# Shaping a minibinder for DNA-3-methyladenine glycosylase II

A binder for this site must cover exposed leucine, isoleucine and aromatic side chains while accommodating the polar and charged groups among them. Burying nonpolar surface is generally favorable, but burying a polar group without a partner is costly. The target is bacterial DNA-3-methyladenine glycosylase II, a DNA repair enzyme, and the binder has 89 residues and three helices.

Target sequence: MKDKILKFEKKEFHSICNQLFQKDRGLHSIFIKHGYPPFWSRKPNFETLVHIILEQQVSLASAKAALAKLKNKIGSVTAPKILLLSDIELRECYFSRQKTSYVRDLAKFVLSKRLLTIA

Starting binder: MKTLEEKIKEWYAKMMILQQAVFGGSLPSFSTAQLERMKEVAQETFIDIYRSLEEGGFSEEERELLFNIQAILMIQIEAFERELRRKRQ

Computed backbone of the complex, before any changes:
């Protein structure tokens, strides 16, 4: 059995967001344009972060197809596995050039941060 | 006084709110002052997480989550900086 790190309900998530919007003009301006961010019940692991990136500027169906293509190629989506893929291989998984760069930078940061804190 | 869980929820929420600015394709529509404030929030959140990780008390799973949040915040900071540079040209 796996303990959840974040025990969110949608109502609790929105309440936290409301407090932040009231405290910060920059965050409030995002609320004015976009409303609440999506509430994700999924664990915010590396695969979920990749999915967030894939959803940028495209339909949910397009993002789901890209994630599925990636999972068919590598199985579980982890930072080390992402870094083994070339830019061309990621484009074959429907990653735009910008998303490819973004995901590679994410993977590099995650790995470098973990290595530095393990010492 | 906030628990570690309450801190993580707040940091996560800040990251998700900031991602809306990037997702929405709306970066050009924000003023320079708004973009600068969004970048500052992302930087402050990154530093808060860093300091809390230095203090310890997080499980391995919690540390991994916080590293992932920091990774997204860095990418958001770069997106805000890029738009700010574009507006200054």
């Amino acid at each position: 059995m796996k303990d959840k790190i974040l025990k969110f309900e949608k109502k609790e998530f929105h309440s936290i967001c409301n407090q932040l919007f009231q405290k910060d003009r920059g965050l409030h301006s995002i609320f004015i344009k976009h409303g609440y961010p999506p509430f994700w019940s999924r664990k915010p692991n590396f695969e979920t972060l990749v999915h967030i990136i894939l959803e940028q500027q495209v339909s949910l169906a397009s993002a789901k197809a890209a994630l599925a293509k990636l999972k068919n190629k590598i199985g579980s989506v982890t930072a080390p596995k992402i870094l083994l893929l070339s830019d061309i291989e990621l484009r074959e998984c429907y990653f735009s050039r910008q998303k490819t760069s973004y995901v590679r930078d994410l993977a590099k940061f995650v790995l470098s941060k973990r290595l530095l804190t393990i010492a | 006084m906030k628990t570690l869980e309450e801190k993580i929820k707040e940091w996560y929420a800040k990251m998700m709110i900031l991602q809306q600015a990037v997702f929405g394709g709306s970066l050009p529509s924000f003023s320079t002052a708004q973009l600068e404030r969004m970048k500052e929030v992302a930087q402050e959140t990154f530093i808060d997480i860093y300091r809390s990780l230095e203090e310890g008390g997080f499980s391995e799973e919690e540390r991994e989550l916080l590293f992932n949040i920091q990774a997204i915040l860095m990418i958001q900071i770069e997106a805000f900086e890029r738009e700010l540079r574009r507006k200054r040209q």

All structures and binding outcomes here are computed predictions, untested by experiment. Each design makes substitutions in the incumbent, the best binder so far, and they are carried forward only if the design improves on it.

## Valine 22 to alanine, phenylalanine 30 to glutamate

If these substitutions are made, binding is likely to be comparable to that of the starting binder. Binder Phe30 lies against target Ser29, Ile30 and Lys33. Glutamate keeps only Lys33 but forms a salt bridge with it, which may offset the lost packing. Position 22 has no steady contact in either form.

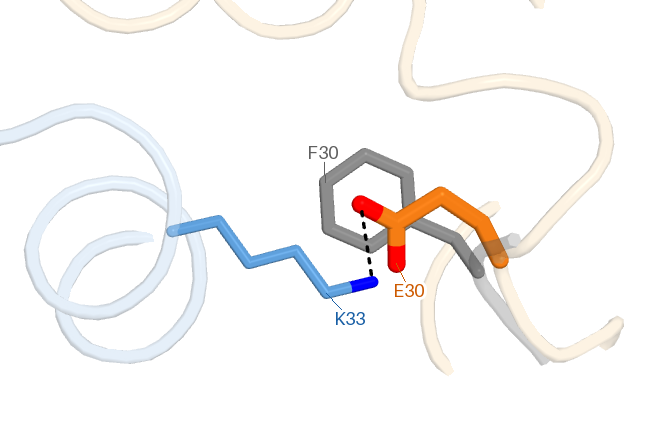
Phenylalanine 30 to glutamate near target Lys33, with the old binder overlaid on the new pose, the old side chain gray, the new orange and the target blue. In every panel, a dashed line is a polar contact in that particular model; the discussion ignores those that don't recur across predictions.

## Serine 26 to aspartate, methionine 38 to isoleucine

Versus the incumbent, this variant is probably an equally good binder. Aspartate gives up the serine's hydrogen bond to target His34, while binder Gln20 gains one to that residue's backbone. Isoleucine covers target Gly26 and Ile30 as methionine does, a conservative nonpolar exchange.

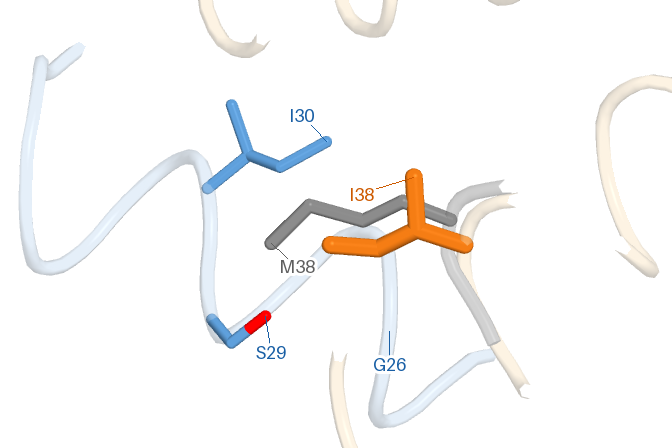
Methionine 38 to isoleucine beside target Gly26, Ser29 and Ile30.

## Glutamine 20 to serine, alanine 71 to valine

Of the incumbent and this variant, neither is predicted to bind better. Binder Gln20 touches target His34 and Pro37 and hydrogen-bonds to the Tyr36 backbone, whereas the shorter serine hardly reaches them. Position 71 shifts from target Phe109 to Leu106. The glutamine's bond appears dispensable.

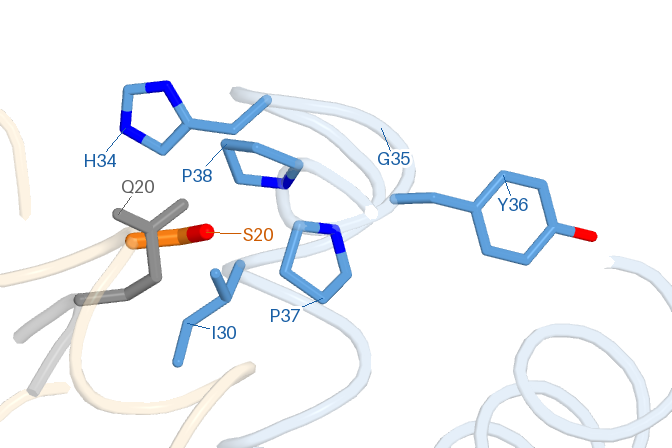
Glutamine 20 to serine near target His34, Tyr36 and Pro37.

## Lysine 14 to leucine, phenylalanine 30 to tyrosine, glutamate 61 to glutamine

For this design, the computed binding result is parity with the incumbent. Leucine preserves the lysine's contact with target Leu20. Tyrosine lets go of target Ser29 but hydrogen-bonds to His34, and glutamine trades a salt bridge with target Lys43 for contact with Ile5. These gains and losses may cancel.

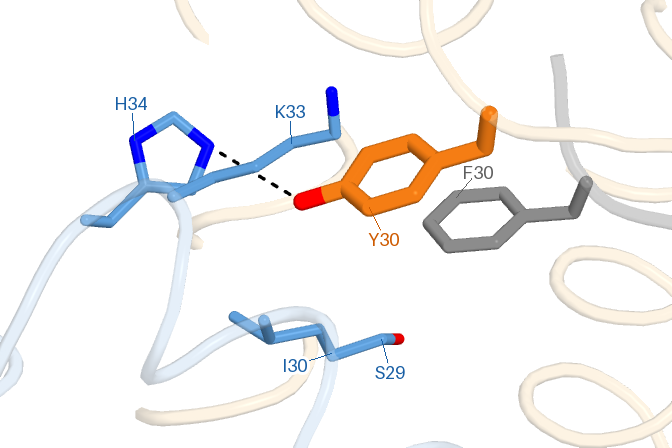
Phenylalanine 30 to tyrosine among target Ser29, Ile30, Lys33 and His34.

## Lysine 14 to glutamine, glutamine 34 to arginine, glutamate 64 to aspartate

This design is predicted to bind as well as the incumbent. Position 14 still meets target Leu20. Arginine retains target Ser29 and reaches Arg25, where charge repulsion may counter the extra contact. Position 64 loses only a glancing contact with target Arg114.

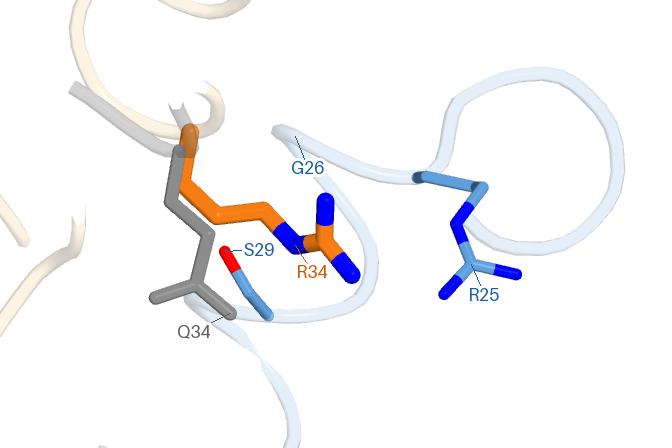
Glutamine 34 to arginine beside target Arg25, Gly26 and Ser29.

## Methionine 74 to alanine, isoleucine 75 to threonine

With these substitutions, binding is likely to stay about the same. Alanine still reaches target Phe109, and threonine keeps target Tyr102 and Leu106 while adding Asp105. Binder Tyr12 also gains a hydrogen bond to the target's Trp40 backbone. The smaller side chains seem sufficient to keep this part of helix 3 in contact.

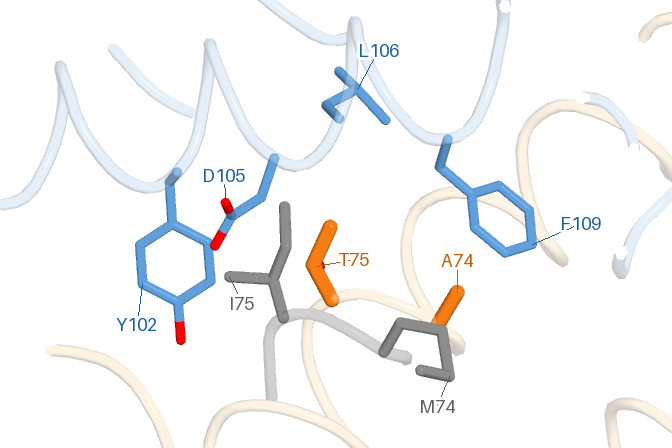
Methionine 74 to alanine and isoleucine 75 to threonine facing target Tyr102, Asp105, Leu106 and Phe109.

## Glycine 24 to leucine, glutamate 62 to aspartate, glutamine 70 to leucine

This variant probably binds no better or worse than the incumbent. Binder Leu24 and Leu70 settle against target His34 and Phe109, respectively, from positions with little previous contact. However, the shorter Asp62 loses target Ile5, and binder Phe46 loses target Phe109, so contact seems mostly redistributed.

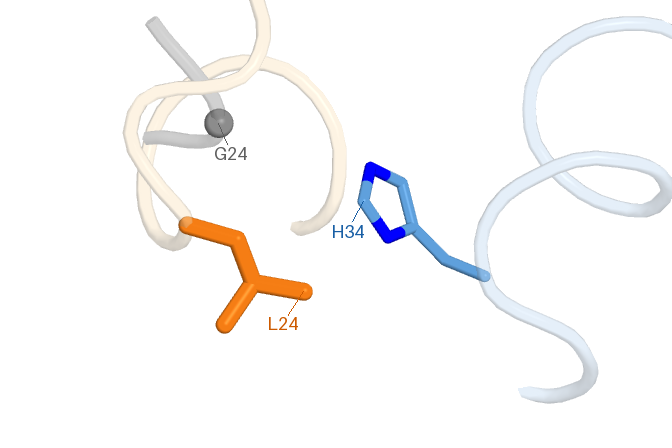
Glycine 24 to leucine next to target His34.

## Glutamine 34 to glutamate, asparagine 68 to aspartate

Between this design and the incumbent, the prediction favors neither. Position 34 stays against target Ser29. Binder Asn68 rests on target Leu49, but aspartate only grazes it, as might be expected of a charge beside a nonpolar group. Target Lys43 switches its salt bridge from binder Glu61 to Glu64.

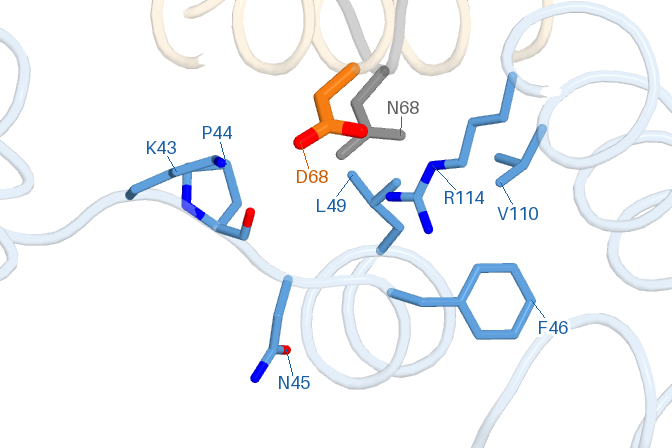
Asparagine 68 to aspartate near target Lys43, Pro44 and Leu49.

## Alanine 13 to valine, glutamine 20 to valine

Modelled binding for this pair comes out level with the incumbent. Where alanine scarcely reaches the target, binder Val13 meets target Phe8, Phe13, Ile16, Cys17 and Leu20. Binder Val20 adds target Ile30 but forfeits the backbone bond to Tyr36. More nonpolar contact does not automatically improve a design.

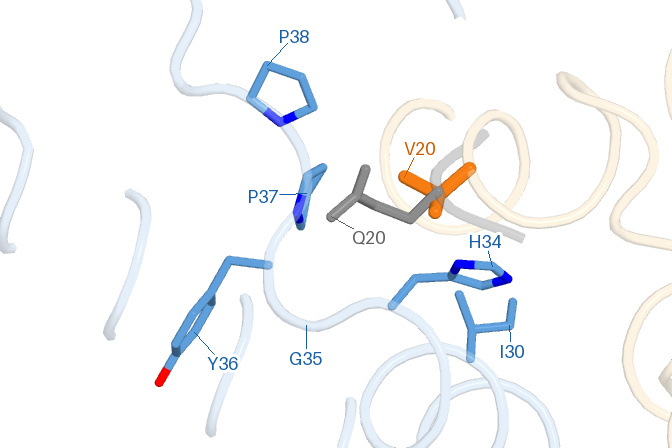
Glutamine 20 to valine near target Ile30, His34, Tyr36 and Pro37.

## Phenylalanine 23 to glutamate, methionine 74 to lysine

Compared with the incumbent, this design is expected to bind equally well. Glutamate loses the ring's contact with target Gln56 and sits near the like-charged Glu55. Lysine loses the methionine's contact with target Phe109. Both changes look unfavorable, so these contacts do not explain the tie.

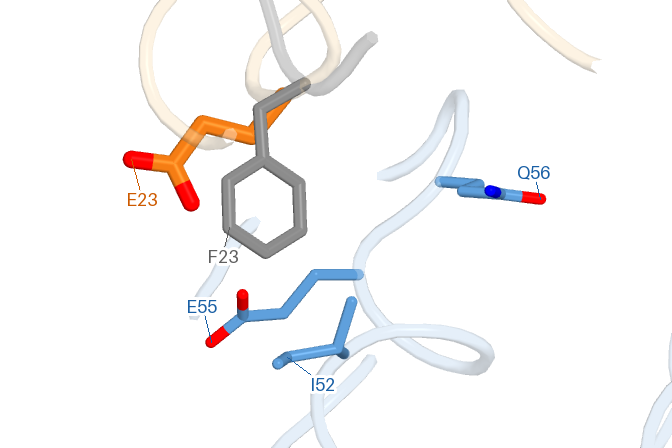
Phenylalanine 23 to glutamate near target Ile52, Glu55 and Gln56.

## Glycine 24 to lysine, glutamate 61 to serine, leucine 65 to valine

If all three are made, binding is likely to be similar. Lysine gains contact with target His34, and serine exchanges the salt bridge to target Lys43 for contact with Ile5. Valine keeps target Ile5 and Pro44 but no longer reaches Leu6. The salt bridge again seems expendable.

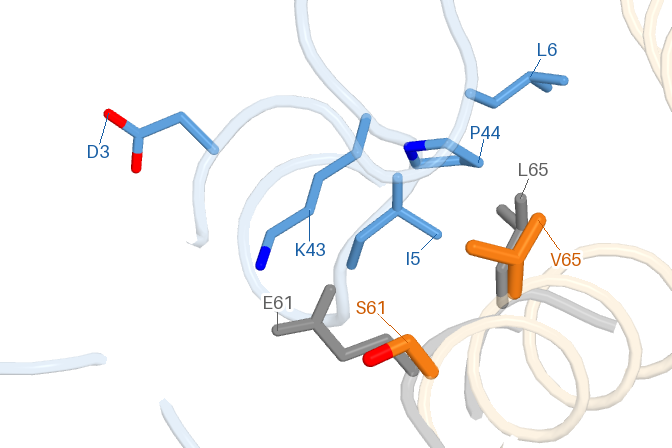
Glutamate 61 to serine and leucine 65 to valine near target Ile5, Leu6, Lys43 and Pro44.

## Methionine 38 to isoleucine, phenylalanine 67 to alanine, isoleucine 75 to leucine

Versus the incumbent, this variant is probably the stronger binder. Position 38 keeps target Gly26 and Ile30, and position 67 still touches target Lys113 without its ring. Binder Leu75 retains target Tyr102 and Leu106 and adds Asp105. Elsewhere, binder Gln19 gains side-chain and backbone hydrogen bonds to target Gln56, while binder Gln20 loses its bond to target Tyr36.

Ile38 and the Asp105 contact have each appeared in tied designs, so the benefit may come from a subtle reseating that engages Gln19. No single substitution can take the credit. All three are carried forward in the new incumbent.

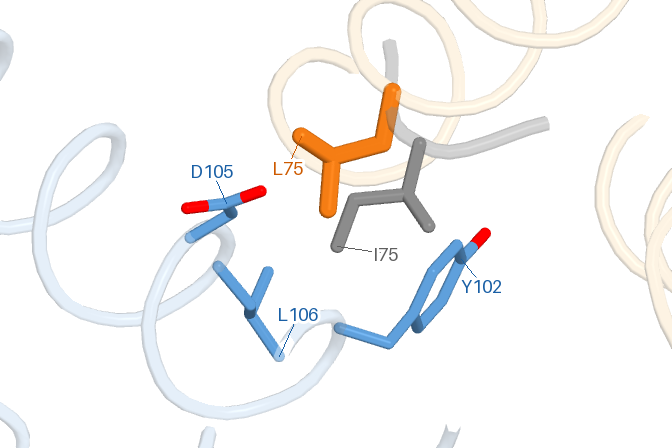
Isoleucine 75 to leucine against target Tyr102, Asp105 and Leu106.

## Asparagine 68 to leucine, isoleucine 72 to threonine

Of the incumbent and this variant, the better predicted binder is the variant. In the incumbent, Asn68 touches target Leu49 and hydrogen-bonds to the Pro44 backbone. Leucine gives up that bond and nestles against target Asn45, Phe46 and Leu49. Threonine, meanwhile, only brushes target Leu49 and Leu106, which the isoleucine contacts firmly.

A largely nonpolar patch plausibly suits leucine better than asparagine or the earlier aspartate, and a smaller residue at 72 may make room for it. The effects are not separated, and both substitutions pass into the new incumbent.

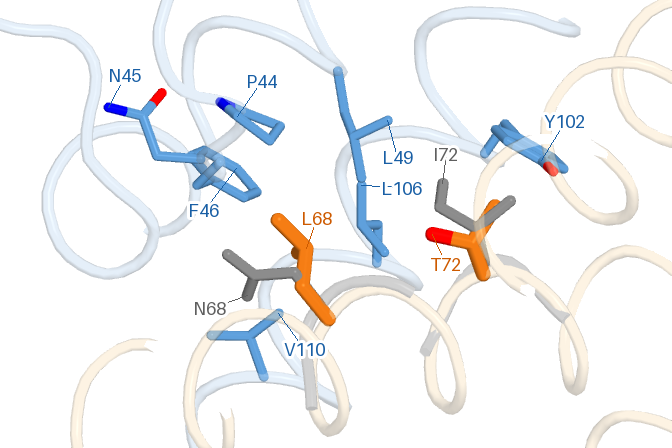
Asparagine 68 to leucine and isoleucine 72 to threonine near target Asn45, Phe46, Leu49 and Leu106.

## Tyrosine 12 to phenylalanine, leucine 75 to phenylalanine

For this design, the computed binding result is a large loss relative to the incumbent. Without its hydroxyl, position 12 keeps target Leu6, Phe8 and Pro44 but loses Phe13. Binder Phe75 holds target Tyr102 but loses Asp105 and Leu106, and the hydrogen bonds from binder Gln19 to target Gln56 disappear.

Since isoleucine, threonine and leucine are all accommodated at 75, the ring may be too bulky, although the change at 12 could also contribute. The incumbent stays.

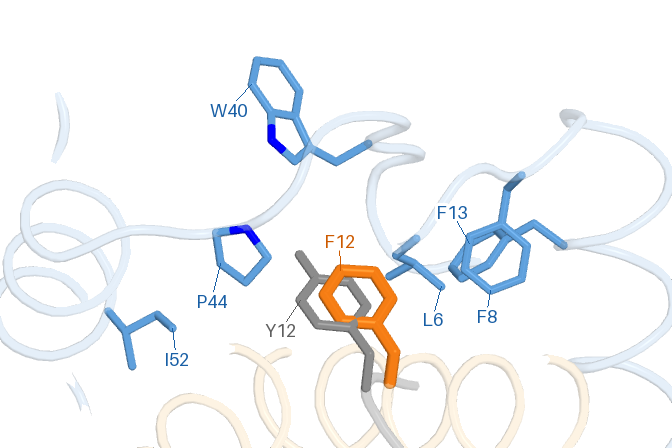
Tyrosine 12 to phenylalanine among target Leu6, Phe8, Phe13 and Pro44.

## Glutamate 10 to leucine, glutamate 61 to histidine, glutamate 62 to isoleucine

This design is predicted to bind about as well as the incumbent. Leucine meets target Leu20 just as glutamate does, perhaps because the glutamate's methylene groups already supply nonpolar contact. Positions 61 and 62 both release target Ile5, suggesting that those contacts matter little.

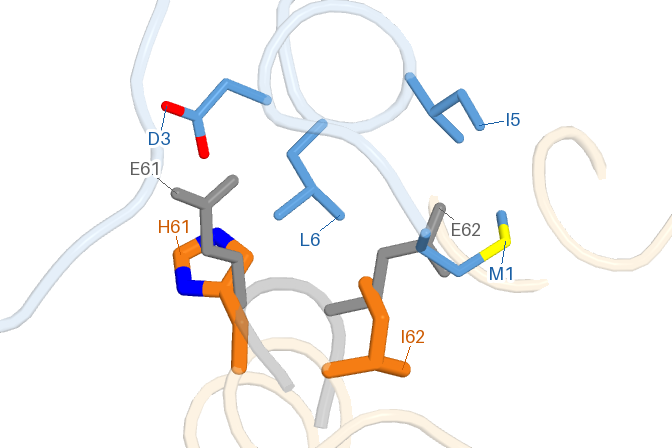
Glutamate 61 to histidine and glutamate 62 to isoleucine near target Asp3, Ile5 and Leu6.

## Alanine 21 to lysine, glutamate 61 to threonine

If this pair is introduced, binding is likely to be poorer. Lysine keeps the alanine's contact with target Ile30 and hydrogen-bonds to His34, while threonine swaps target Ile5 for a hydrogen bond to Asp3. Yet helix 1 loses contacts: binder Tyr12 with target Phe13, binder Ile17 with target Leu27, and the binder's Gln20 backbone bond to target His34.

Other replacements at 61 occur in tied designs, so crowding by the long lysine is the likelier cause, though it is not tested alone. Neither substitution is kept.

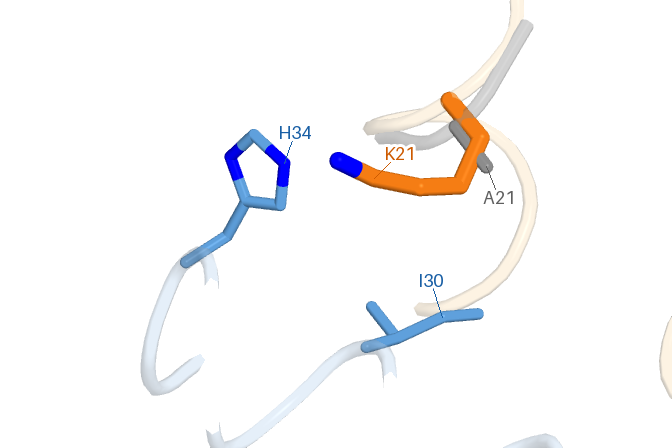
Alanine 21 to lysine beside target Ile30 and His34.

## Lysine 14 to leucine, methionine 15 to valine, phenylalanine 23 to valine

Versus the incumbent, this variant is probably a much weaker binder. Leucine keeps target Leu20 and adds Leu27, but binder Val15 loses the methionine's contact with target Leu49. The incumbent's Phe23 sits among target Ile53, Gln56, Gln98, Lys99 and Tyr102, whereas valine touches only Leu60.

The shorter valines plausibly leave nonpolar surface uncovered. Position 23 accepts glutamate in the starting binder, where the ring meets only target Gln56, which suggests that a position's tolerance can change as the interface develops. The incumbent is retained.

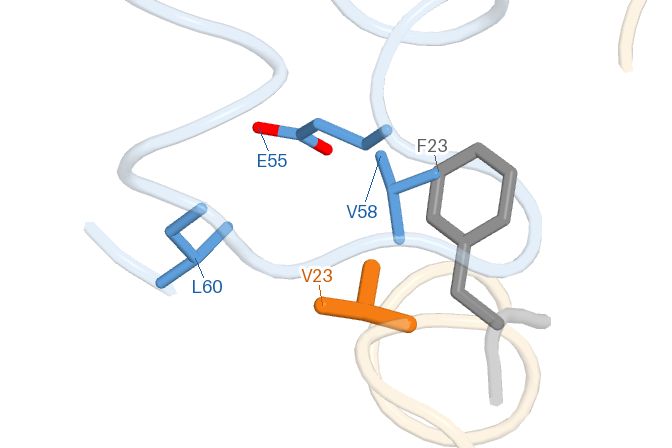
Phenylalanine 23 to valine near target Glu55, Val58 and Leu60, with the old binder overlaid on the new pose.

## The final design

The best design combines methionine 38 to isoleucine, phenylalanine 67 to alanine, asparagine 68 to leucine, isoleucine 72 to threonine and isoleucine 75 to leucine. It is predicted to bind far better than the start, and its interface is modelled with confidence.

Final binder: MKTLEEKIKEWYAKMMILQQAVFGGSLPSFSTAQLERIKEVAQETFIDIYRSLEEGGFSEEERELLALIQATLMLQIEAFERELRRKRQ

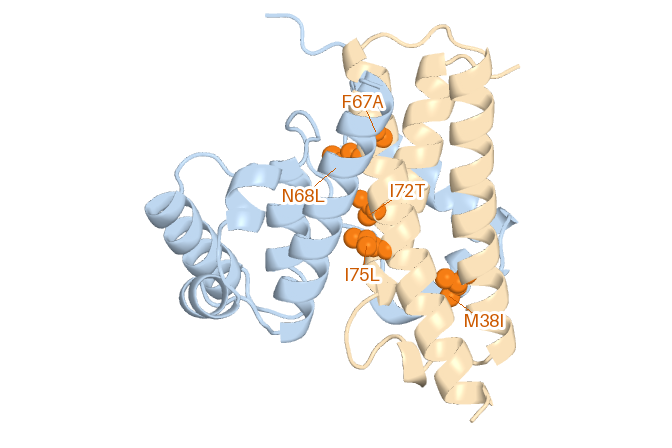
The final complex, with the target pale blue, the binder pale orange and side chains that differ from the start as orange spheres.

## What this target wants from a binder

The predictions favor a largely nonpolar face on helix 1. Binder Tyr12 lies against target Phe8 and Phe13, Met15 reaches target Leu49, Met16 covers target Pro37 and Pro38, and Ile17 sits among target Leu20, Phe21, Leu27 and Ile30. Nearby, binder Gln19 supplies hydrogen bonds to target Gln56 and Tyr102, and the aromatic ring of binder Phe23 rests against the same residues.

On helix 3, they favor leucine at 68, facing target Phe46 and Leu49, and at 75, facing target Tyr102 and Leu106, accompanied by the smaller Ala67 and Thr72. Binder positions 20, 30, 34, 61 and 62 appear tolerant of varied chemistry.

The predictions argue against a long charged side chain at 21, phenylalanines at both 12 and 75, and valines at both 15 and 23, though each warning comes from combined substitutions. Overall, they favor side chains that fit the nonpolar patches without disturbing neighboring contacts.